# A nanobody on the helical surface of MntR

The nanobody studied here covers a mostly helical surface of the transcriptional regulator MntR from a Rhodospirillaceae bacterium, where charged side chains lie among hydrophobic ones. Every structure and binding effect described here is a computed prediction, and none is a measurement.

Target sequence: MTDSDSVKSKLGPPPEGTGAISAHMTPDRQASHFKRARQAREIEIVEDYVELVADLIDEQGEARAVDIAKRLGVTGATVNKMISRLKQMGLVNAEPYRSIFLTKEGRTVAEASRARHHVVVAFLRAVGVDEATAWADAEGMEHRCSPETLEAFSEFVKKQKM

Starting nanobody: QVQLVESGGGLVQPGGSLRLSCAASGFSSLVFQMGWYRQAPGKQRELVARFGRYGITDYADSVKGRFTISGDNAKNTVYLQMNSLKPEDTAVYYCNALSFDFDSDGDAYDYWGQGTQVTVSS

Co-folded model of the target and the binder:
Amino acid sequence: MTDSDSVKSKLGPPPEGTGAISAHMTPDRQASHFKRARQAREIEIVEDYVELVADLIDEQGEARAVDIAKRLGVTGATVNKMISRLKQMGLVNAEPYRSIFLTKEGRTVAEASRARHHVVVAFLRAVGVDEATAWADAEGMEHRCSPETLEAFSEFVKKQKM
Amino acid sequence: QVQLVESGGGLVQPGGSLRLSCAASGFSSLVFQMGWYRQAPGKQRELVARFGRYGITDYADSVKGRFTISGDNAKNTVYLQMNSLKPEDTAVYYCNALSFDFDSDGDAYDYWGQGTQVTVSS
Repeated sequence: MTDSDSVKSKLGPPPEGTGAISAHMTPDRQASHFKRARQAREIEIVEDYVELVADLIDEQGEARAVDIAKRLGVTGATVNKMISRLKQMGLVNAEPYRSIFLTKEGRTVAEASRARHHVVVAFLRAVGVDEATAWADAEGMEHRCSPETLEAFSEFVKKQKM
Repeated sequence: QVQLVESGGGLVQPGGSLRLSCAASGFSSLVFQMGWYRQAPGKQRELVARFGRYGITDYADSVKGRFTISGDNAKNTVYLQMNSLKPEDTAVYYCNALSFDFDSDGDAYDYWGQGTQVTVSS
């Protein structure tokens, strides 16, 4: 991966007549934003896999690598590597050609991810977003929201229902 | 550019305590796990303790109850509190960090520190 300096080259010049704006977008601040976004996407990938394993277990009684590959549209090799990573993290137990199981910790991650989905969707619906759009947008938002933001969303929804 | 810097090793008497620290820097990808391994002269490197992002800890049987691993994921820092030290704990202790490359094929990369000597003798 490139260092923070390569991120600077991807941004256009600041608007003309706004020198104060360019002073606020230091190379270090830009690099920090891209690093955070990259790390959030990495967490999202892990949690999406774990949640999918939970979904397959709940829906059909077992999760297998071929089912995951079908659902995600990726190769079996990609899935096998990721399952190996999840095993290293202690989130799943897996053996070749066998069902994949969640550890206690893996189930906790899956359930927390589902709960974040529900909070964001409920907030978006409460502010007037239709269900299909709320679902789609929540997928992009949930891993980027701080615990403080999610709590605020939840409290807002509770007040509206009362 | 990735650096793992260990500290806290030294000479201690049997029954004593030491606290190892390791700080990792230079990562652009998320560090999913950090831990400690050790290697005594003439032996293979062995796991001592692991600390994962999701709060999961794992210990070698030989150190359970005596060693405690903890960490600060925001700082990519891990600590090993070693109590009730025995001569058998004498080794070079290596910090380890695990990161994944999600760009192409999800390869895992282990990064290692240079090691810190722990010597337990009277």

Numbering runs sequentially along each chain rather than following an antibody scheme. Mutations are always in the binder, and each trial builds on the baseline, the best design so far.

At the start, the binder's CDR1 loop lies along target K35 to V46 and also reaches M89. CDR2 meets target V46, G90, L91, E105 and V109, while CDR3 spans the helices bearing E42 and R85.

## The CDR1 and CDR3 loops

What does F27->M/S29->P/F32->Y/D107->E do to the starting design? It scores far below it. Originally, binder F27 hydrogen-bonds through its backbone to target K35, S29 bonds to R38 and E42, F32 rests against E42, V46 and M89, and D107 pairs with K81. The model cannot place the variant reliably, and no one mutation can be blamed.

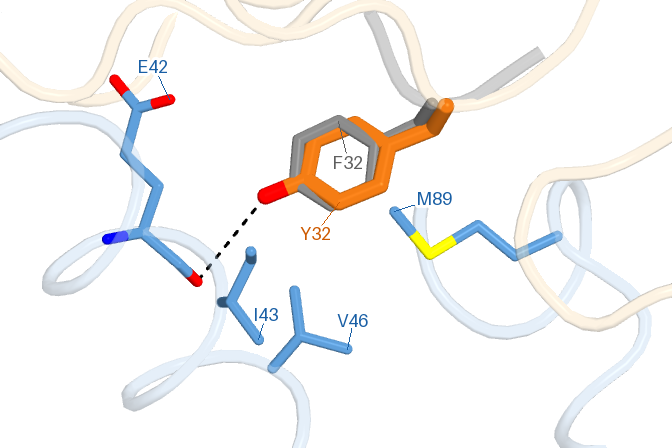
F32->Y near target E42, I43, V46 and M89, with the old side chain gray, the new one orange and the target blue. In every panel, a dashed line is a polar contact in that particular model; the text goes by what most predictions agree on, which may be fewer bonds.

How does L98->A/F100->L fare in CDR3? It is less likely to bind, by the model. Alanine gives up the leucine's contact with target Q88, while L100 still meets R85 and M89. Elsewhere, binder L30 leaves target Q39, F32 leaves V46, and D103 loses its salt bridge to R38, which suggests a wider shift in fit.

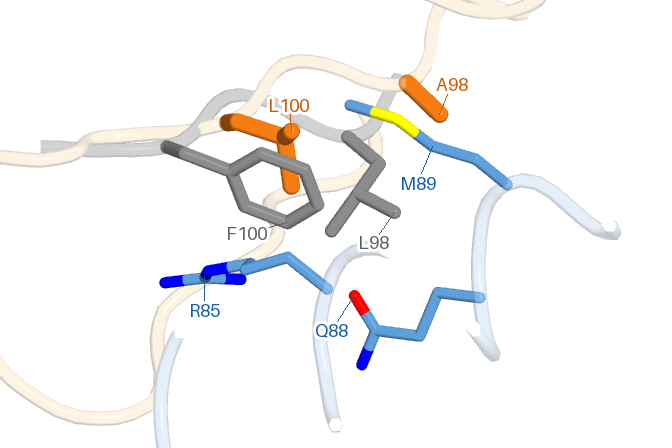
F100->L and L98->A beside target R85, Q88 and M89.

What comes of S29->N/G106->F? The pair scores above the start and becomes the baseline. Binder N29 keeps the serine's hydrogen bond to target E42 and adds packing there, but drops the bond to R38. F106 retains the glycine's backbone bond to target R85 and lays a ring against T78, K81 and M82. Covering that patch may help, though neither mutation is tested alone.

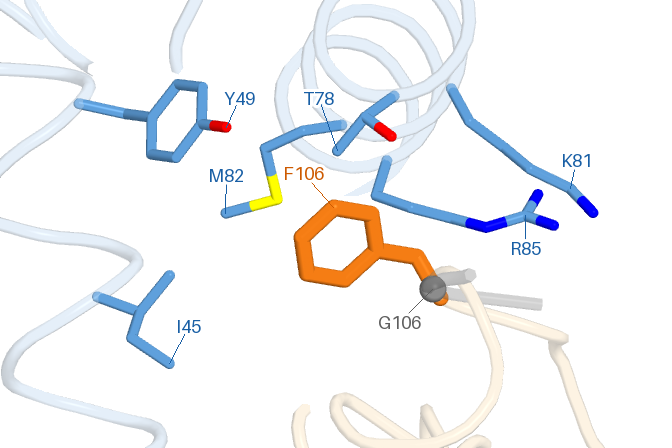
G106->F among target I45, Y49, T78, K81, M82 and R85.

## Around target I43 and M89

Does Q33->D/R53->Y change the prediction? It scores about level with the baseline and is not kept. Binder position 33 loses a faint touch on target Q88, while Y53 reaches I43 where arginine had no stable partner. Binder Y54 trades packing on target V46 for a hydrogen bond to E47, so gains and losses may cancel.

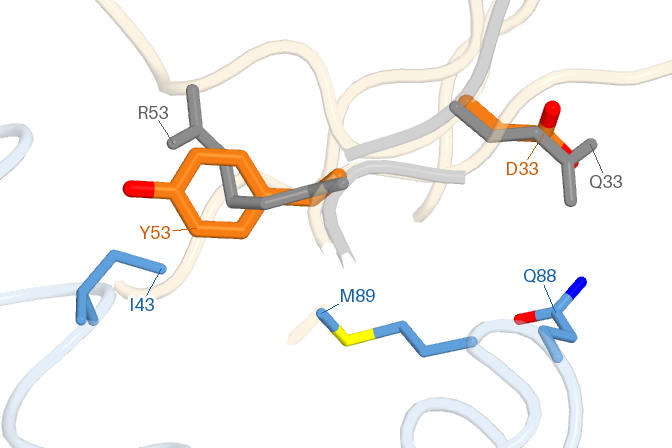
R53->Y and Q33->D near target I43, Q88 and M89.

What happens with Y54->D/F102->R? The variant is far less likely to bind, by the model. In the baseline, binder Y54 lies against target V46, L91 and V109, and F102 against E42, I45, V46 and M82. Charges plausibly suit these largely hydrophobic sites poorly, but no dependable pose emerges to show it.

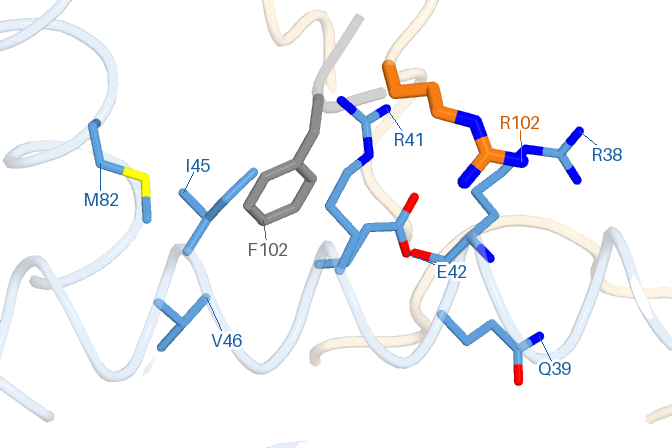
F102->R laid onto the earlier pose, with target R38, R41, E42, I45, V46 and M82.

How does the model treat L30->I in CDR1? The design is about as likely to bind as before, and the baseline stays. Both isomers sit against target Q39 and I43 and make a backbone hydrogen bond to E42, so the site appears to accept either shape.

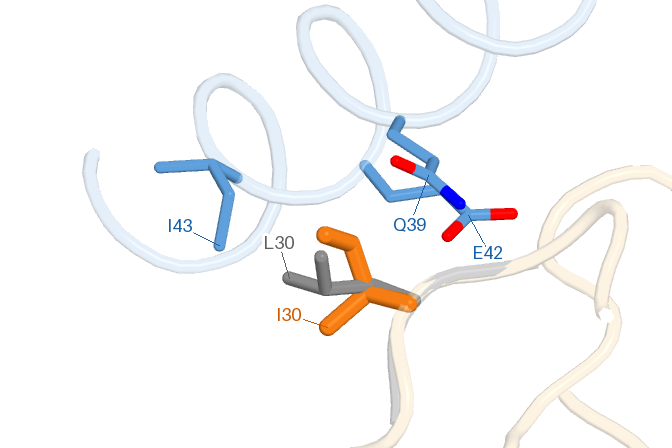
L30->I beside target Q39, E42 and I43, with the old binder laid onto the new pose.

And R53->L/F100->Y? The prediction hardly moves, and neither is retained. Binder L53 grazes target M89, where arginine made no lasting contact. Y100 stays on target R85 and M89 and replaces packing on Q88 with a hydrogen bond. Binder Y54 again swaps target V46 for E47, and I56 leaves G90.

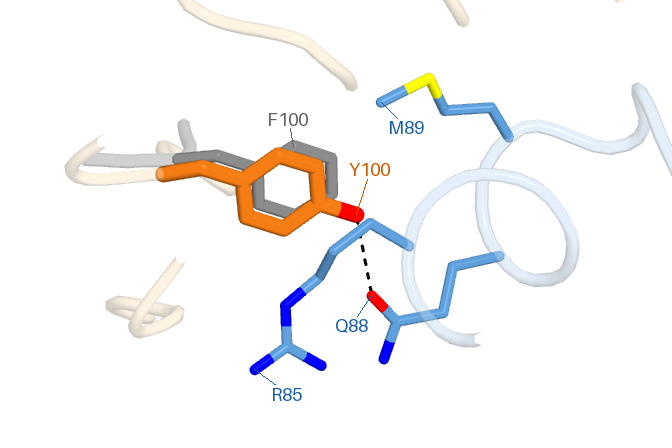
F100->Y with target R85, Q88 and M89.

What about L30->I/I56->S? This design scores above the baseline and replaces it. Binder I30 keeps the leucine's contacts and adds packing on target E42. S56 only brushes target M89, G90 and E105, where isoleucine pressed against the last two, and binder Q33 gains a hydrogen bond to the backbone of target Q88. Since L30->I alone is neutral, the gain probably involves the smaller, polar serine, alone or in combination.

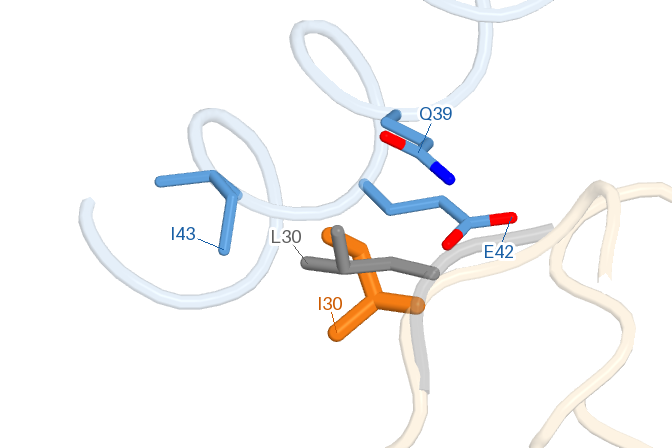
L30->I against target Q39, E42 and I43.

## Between target E42 and V109

How does F102->W/F106->I compare in CDR3? It scores far below the baseline. Binder W102 keeps the phenylalanine's contacts with target E42, I45 and V46, adding M82 and a hydrogen bond to E42. I106 holds target K81, M82 and the backbone bond to R85 but loses I45, and binder F100 leaves target Q88. These modest changes do not explain so large a drop.

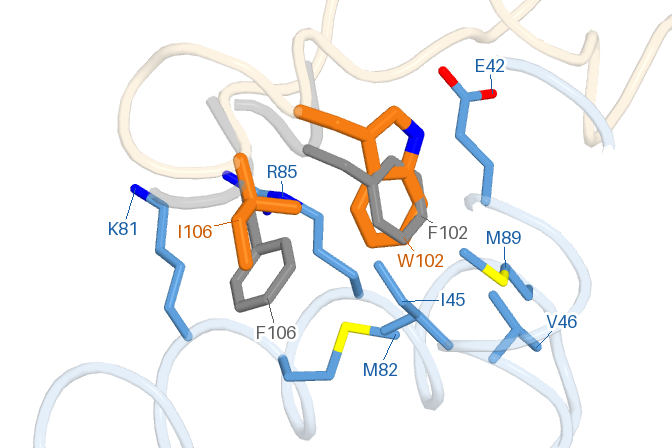
F102->W and F106->I among target E42, I45, V46, K81, M82, R85 and M89.

What does F100->G do on its own? By the model, it makes the design more likely to bind, and it is carried forward. The ring's contacts with target R85, Q88 and M89 vanish, and glycine makes no steady ones. Binder F32 loses target V46 but gains R85, F27 forms a backbone bond to Q39, and R53 bonds backbone to backbone with M89. Removing the side chain may let neighbouring loops settle, or let CDR3 bend more freely.

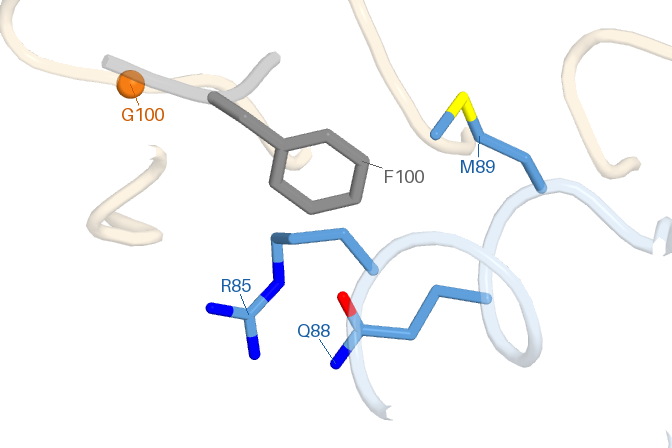
F100->G beside target R85, Q88 and M89.

What is the effect of Y54->L in CDR2? Binding becomes far less likely, by the model. The tyrosine lies against target M89, L91, E105 and V109 and shares a backbone hydrogen bond with M89, whereas the leucine variant finds no trustworthy pose. Hydrophobic character alone seems insufficient, and tyrosine's flat shape or hydroxyl may matter.

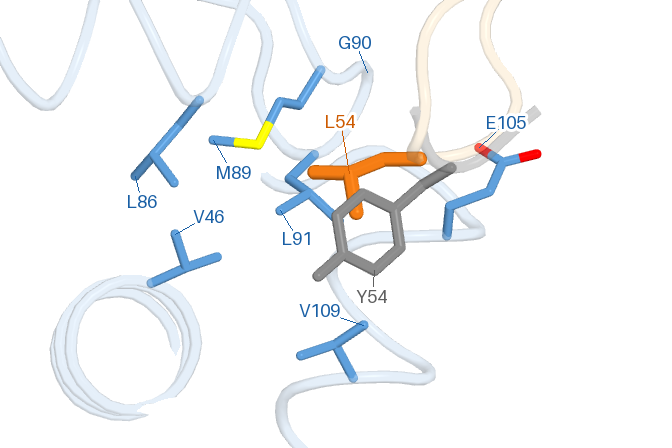
Y54->L laid onto the earlier pose, with target V46, M89, G90, L91, E105 and V109.

Where does G26->R/S28->A/I30->P/Y54->W land? It scores far below the baseline. Binder R26 loses a light touch on target K35, while A28 turns glancing contacts into a backbone bond to Q39. P30 keeps the isoleucine's packing but, lacking an amide hydrogen, loses the backbone bond to target E42, and binder N29 leaves E42 too. W54 keeps target L91 and V109 but exchanges M89 and E105 for V46 and E47. Binder F32 moves from target R85 to I43 and V46. The lost anchors may matter, but the four mutations cannot be separated.

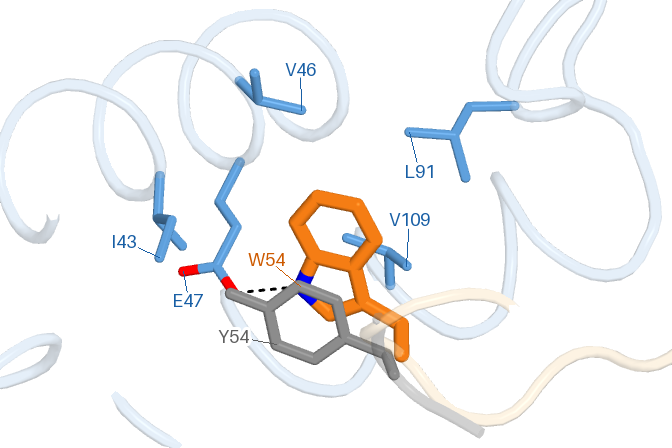
Y54->W near target I43, V46, E47, L91 and V109, with the old binder laid onto the new pose.

How does G52->L/F102->L/D103->E/D107->E turn out? It scores above the baseline, and all four mutations are kept. Binder L52 fills space against target M89 and G90, where glycine made only slight contact. L102 extends the phenylalanine's contact with target E42 to M82 and R85 and adds a backbone bond to E42. The longer E103 forms a salt bridge to target R41, where aspartate had no steady partner, and E107 preserves the bridge to K81.

These gains may outweigh the costs: binder D101 now sits near the like-charged target E42, R53 loses its backbone bond to M89, and F106 leaves I45.

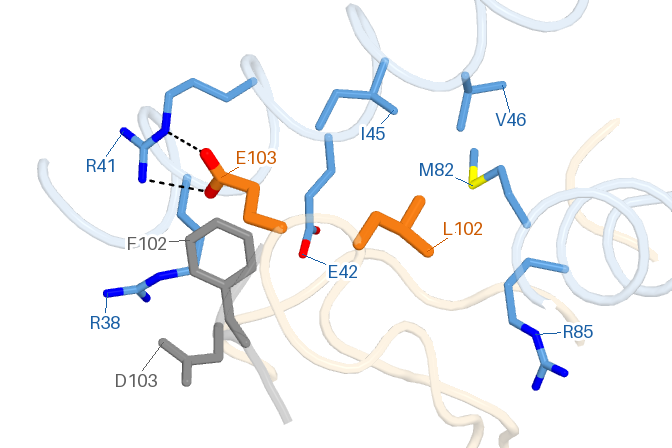
F102->L and D103->E near target R38, R41, E42, M82 and R85, with the old binder laid onto the new pose.

## Along the charged side chains

What follows from S28->R/N29->R/Y54->G/S56->R? The model finds this variant far less likely to bind and cannot settle on a pose. The mutations remove binder N29's hydrogen bond to target E42 and Y54's packing around L91. They also put arginines where serines skimmed the target, one near the positive K35 and R38. Repulsion and lost packing are both possible causes.

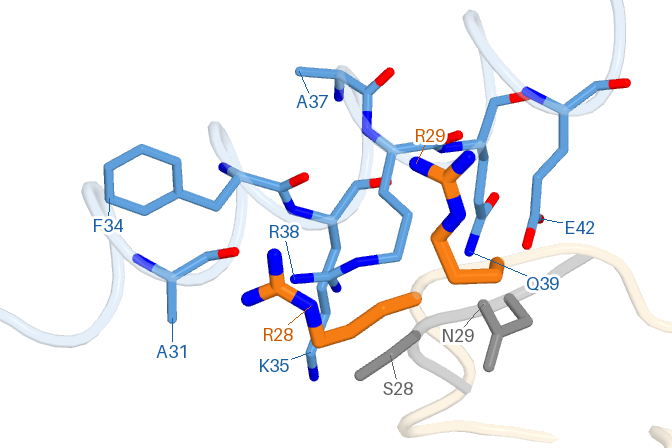
N29->R and S28->R laid onto the earlier pose, with target K35, R38, Q39 and E42.

What if two starting residues return, through E103->D/F106->G? The result scores far below the baseline, with no reliable pose. Binder E103 pairs with target R41, and F106 covers T78, K81 and M82. The starting design docks with aspartate and glycine here, so their effect apparently depends on the surrounding sequence.

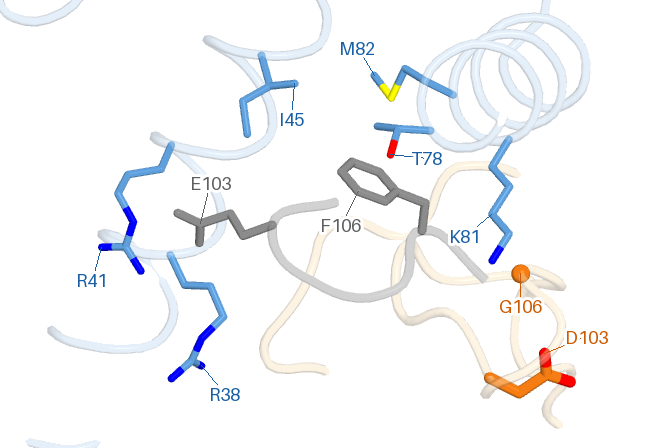
F106->G and E103->D laid onto the earlier pose, with target R38, R41, T78, K81 and M82.

Does G26->D matter in CDR1? The design scores about the same, and the baseline is unchanged. Like the glycine, binder D26 only grazes target K35, and the opposite charges form no salt bridge.

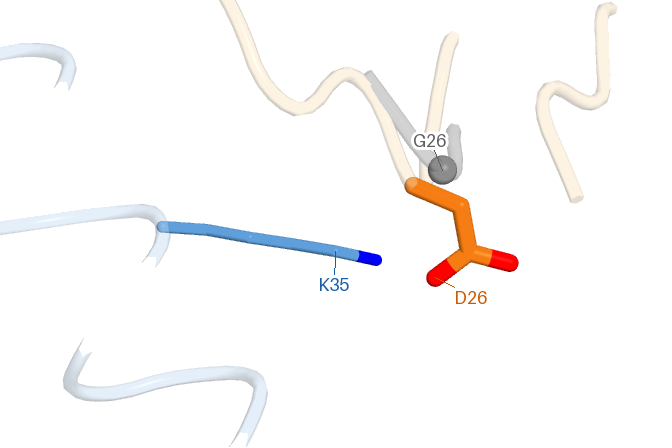
G26->D beside target K35.

How does F32->W/E103->G perform? It is far less likely to bind, by the model. Binder W32 keeps target M89 but trades R85 for E42, I43 and V46. G103 loses the bridge to target R41 and merely brushes I45. Binder F27 loses target Q39, L52 loses G90 and R53 loses M89, while Y54 gains V46 and L102 gains M89. Either mutation could drive this rearrangement.

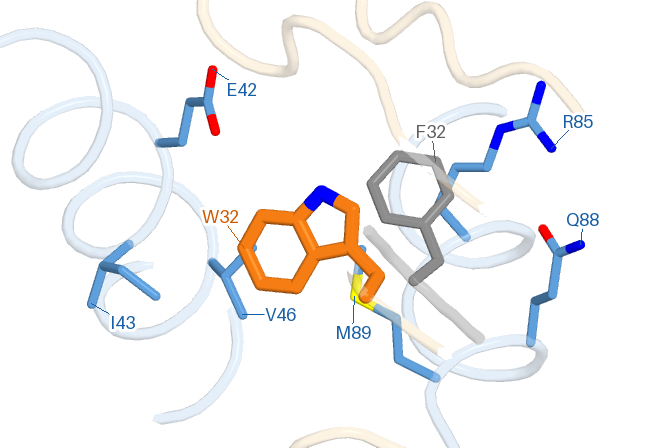
F32->W among target E42, I43, V46, R85, Q88 and M89.

## What this surface wants

The best design scores far above the start and has a confidently predicted interface. It carries S29->N/L30->I/G52->L/I56->S/F100->G/F102->L/D103->E/G106->F/D107->E.

Final nanobody: QVQLVESGGGLVQPGGSLRLSCAASGFSNIVFQMGWYRQAPGKQRELVARFLRYGSTDYADSVKGRFTISGDNAKNTVYLQMNSLKPEDTAVYYCNALSGDLESDFEAYDYWGQGTQVTVSS

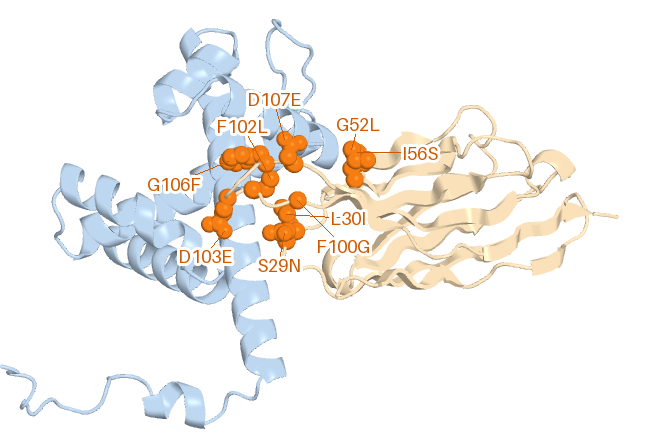
The final complex, with the target pale blue, the binder pale orange and side chains that differ from the start as orange spheres.

The predictions favor tyrosine at binder position 54, against target M89, L91, E105 and V109, and glycine at 100. Single mutations support both choices.

Other preferences rest on combined mutations and modelled contacts. In CDR1, the predictions favor a hydrogen-bonding N29 and a branched I30 at target E42, with F32 on R85 and M89. In CDR2, they favor L52 over target M89 and G90, and a small residue at 56. In CDR3, they favor L102 and F106 around target M82, with glutamates at 103 and 107 reaching R41 and K81.

The predictions argue against replacing binder Y54 and, less certainly, against proline at 29 or 30, arginine or tryptophan at 102, and shortening E103 or F106. Extra bulk and extra contacts do not by themselves raise predicted binding.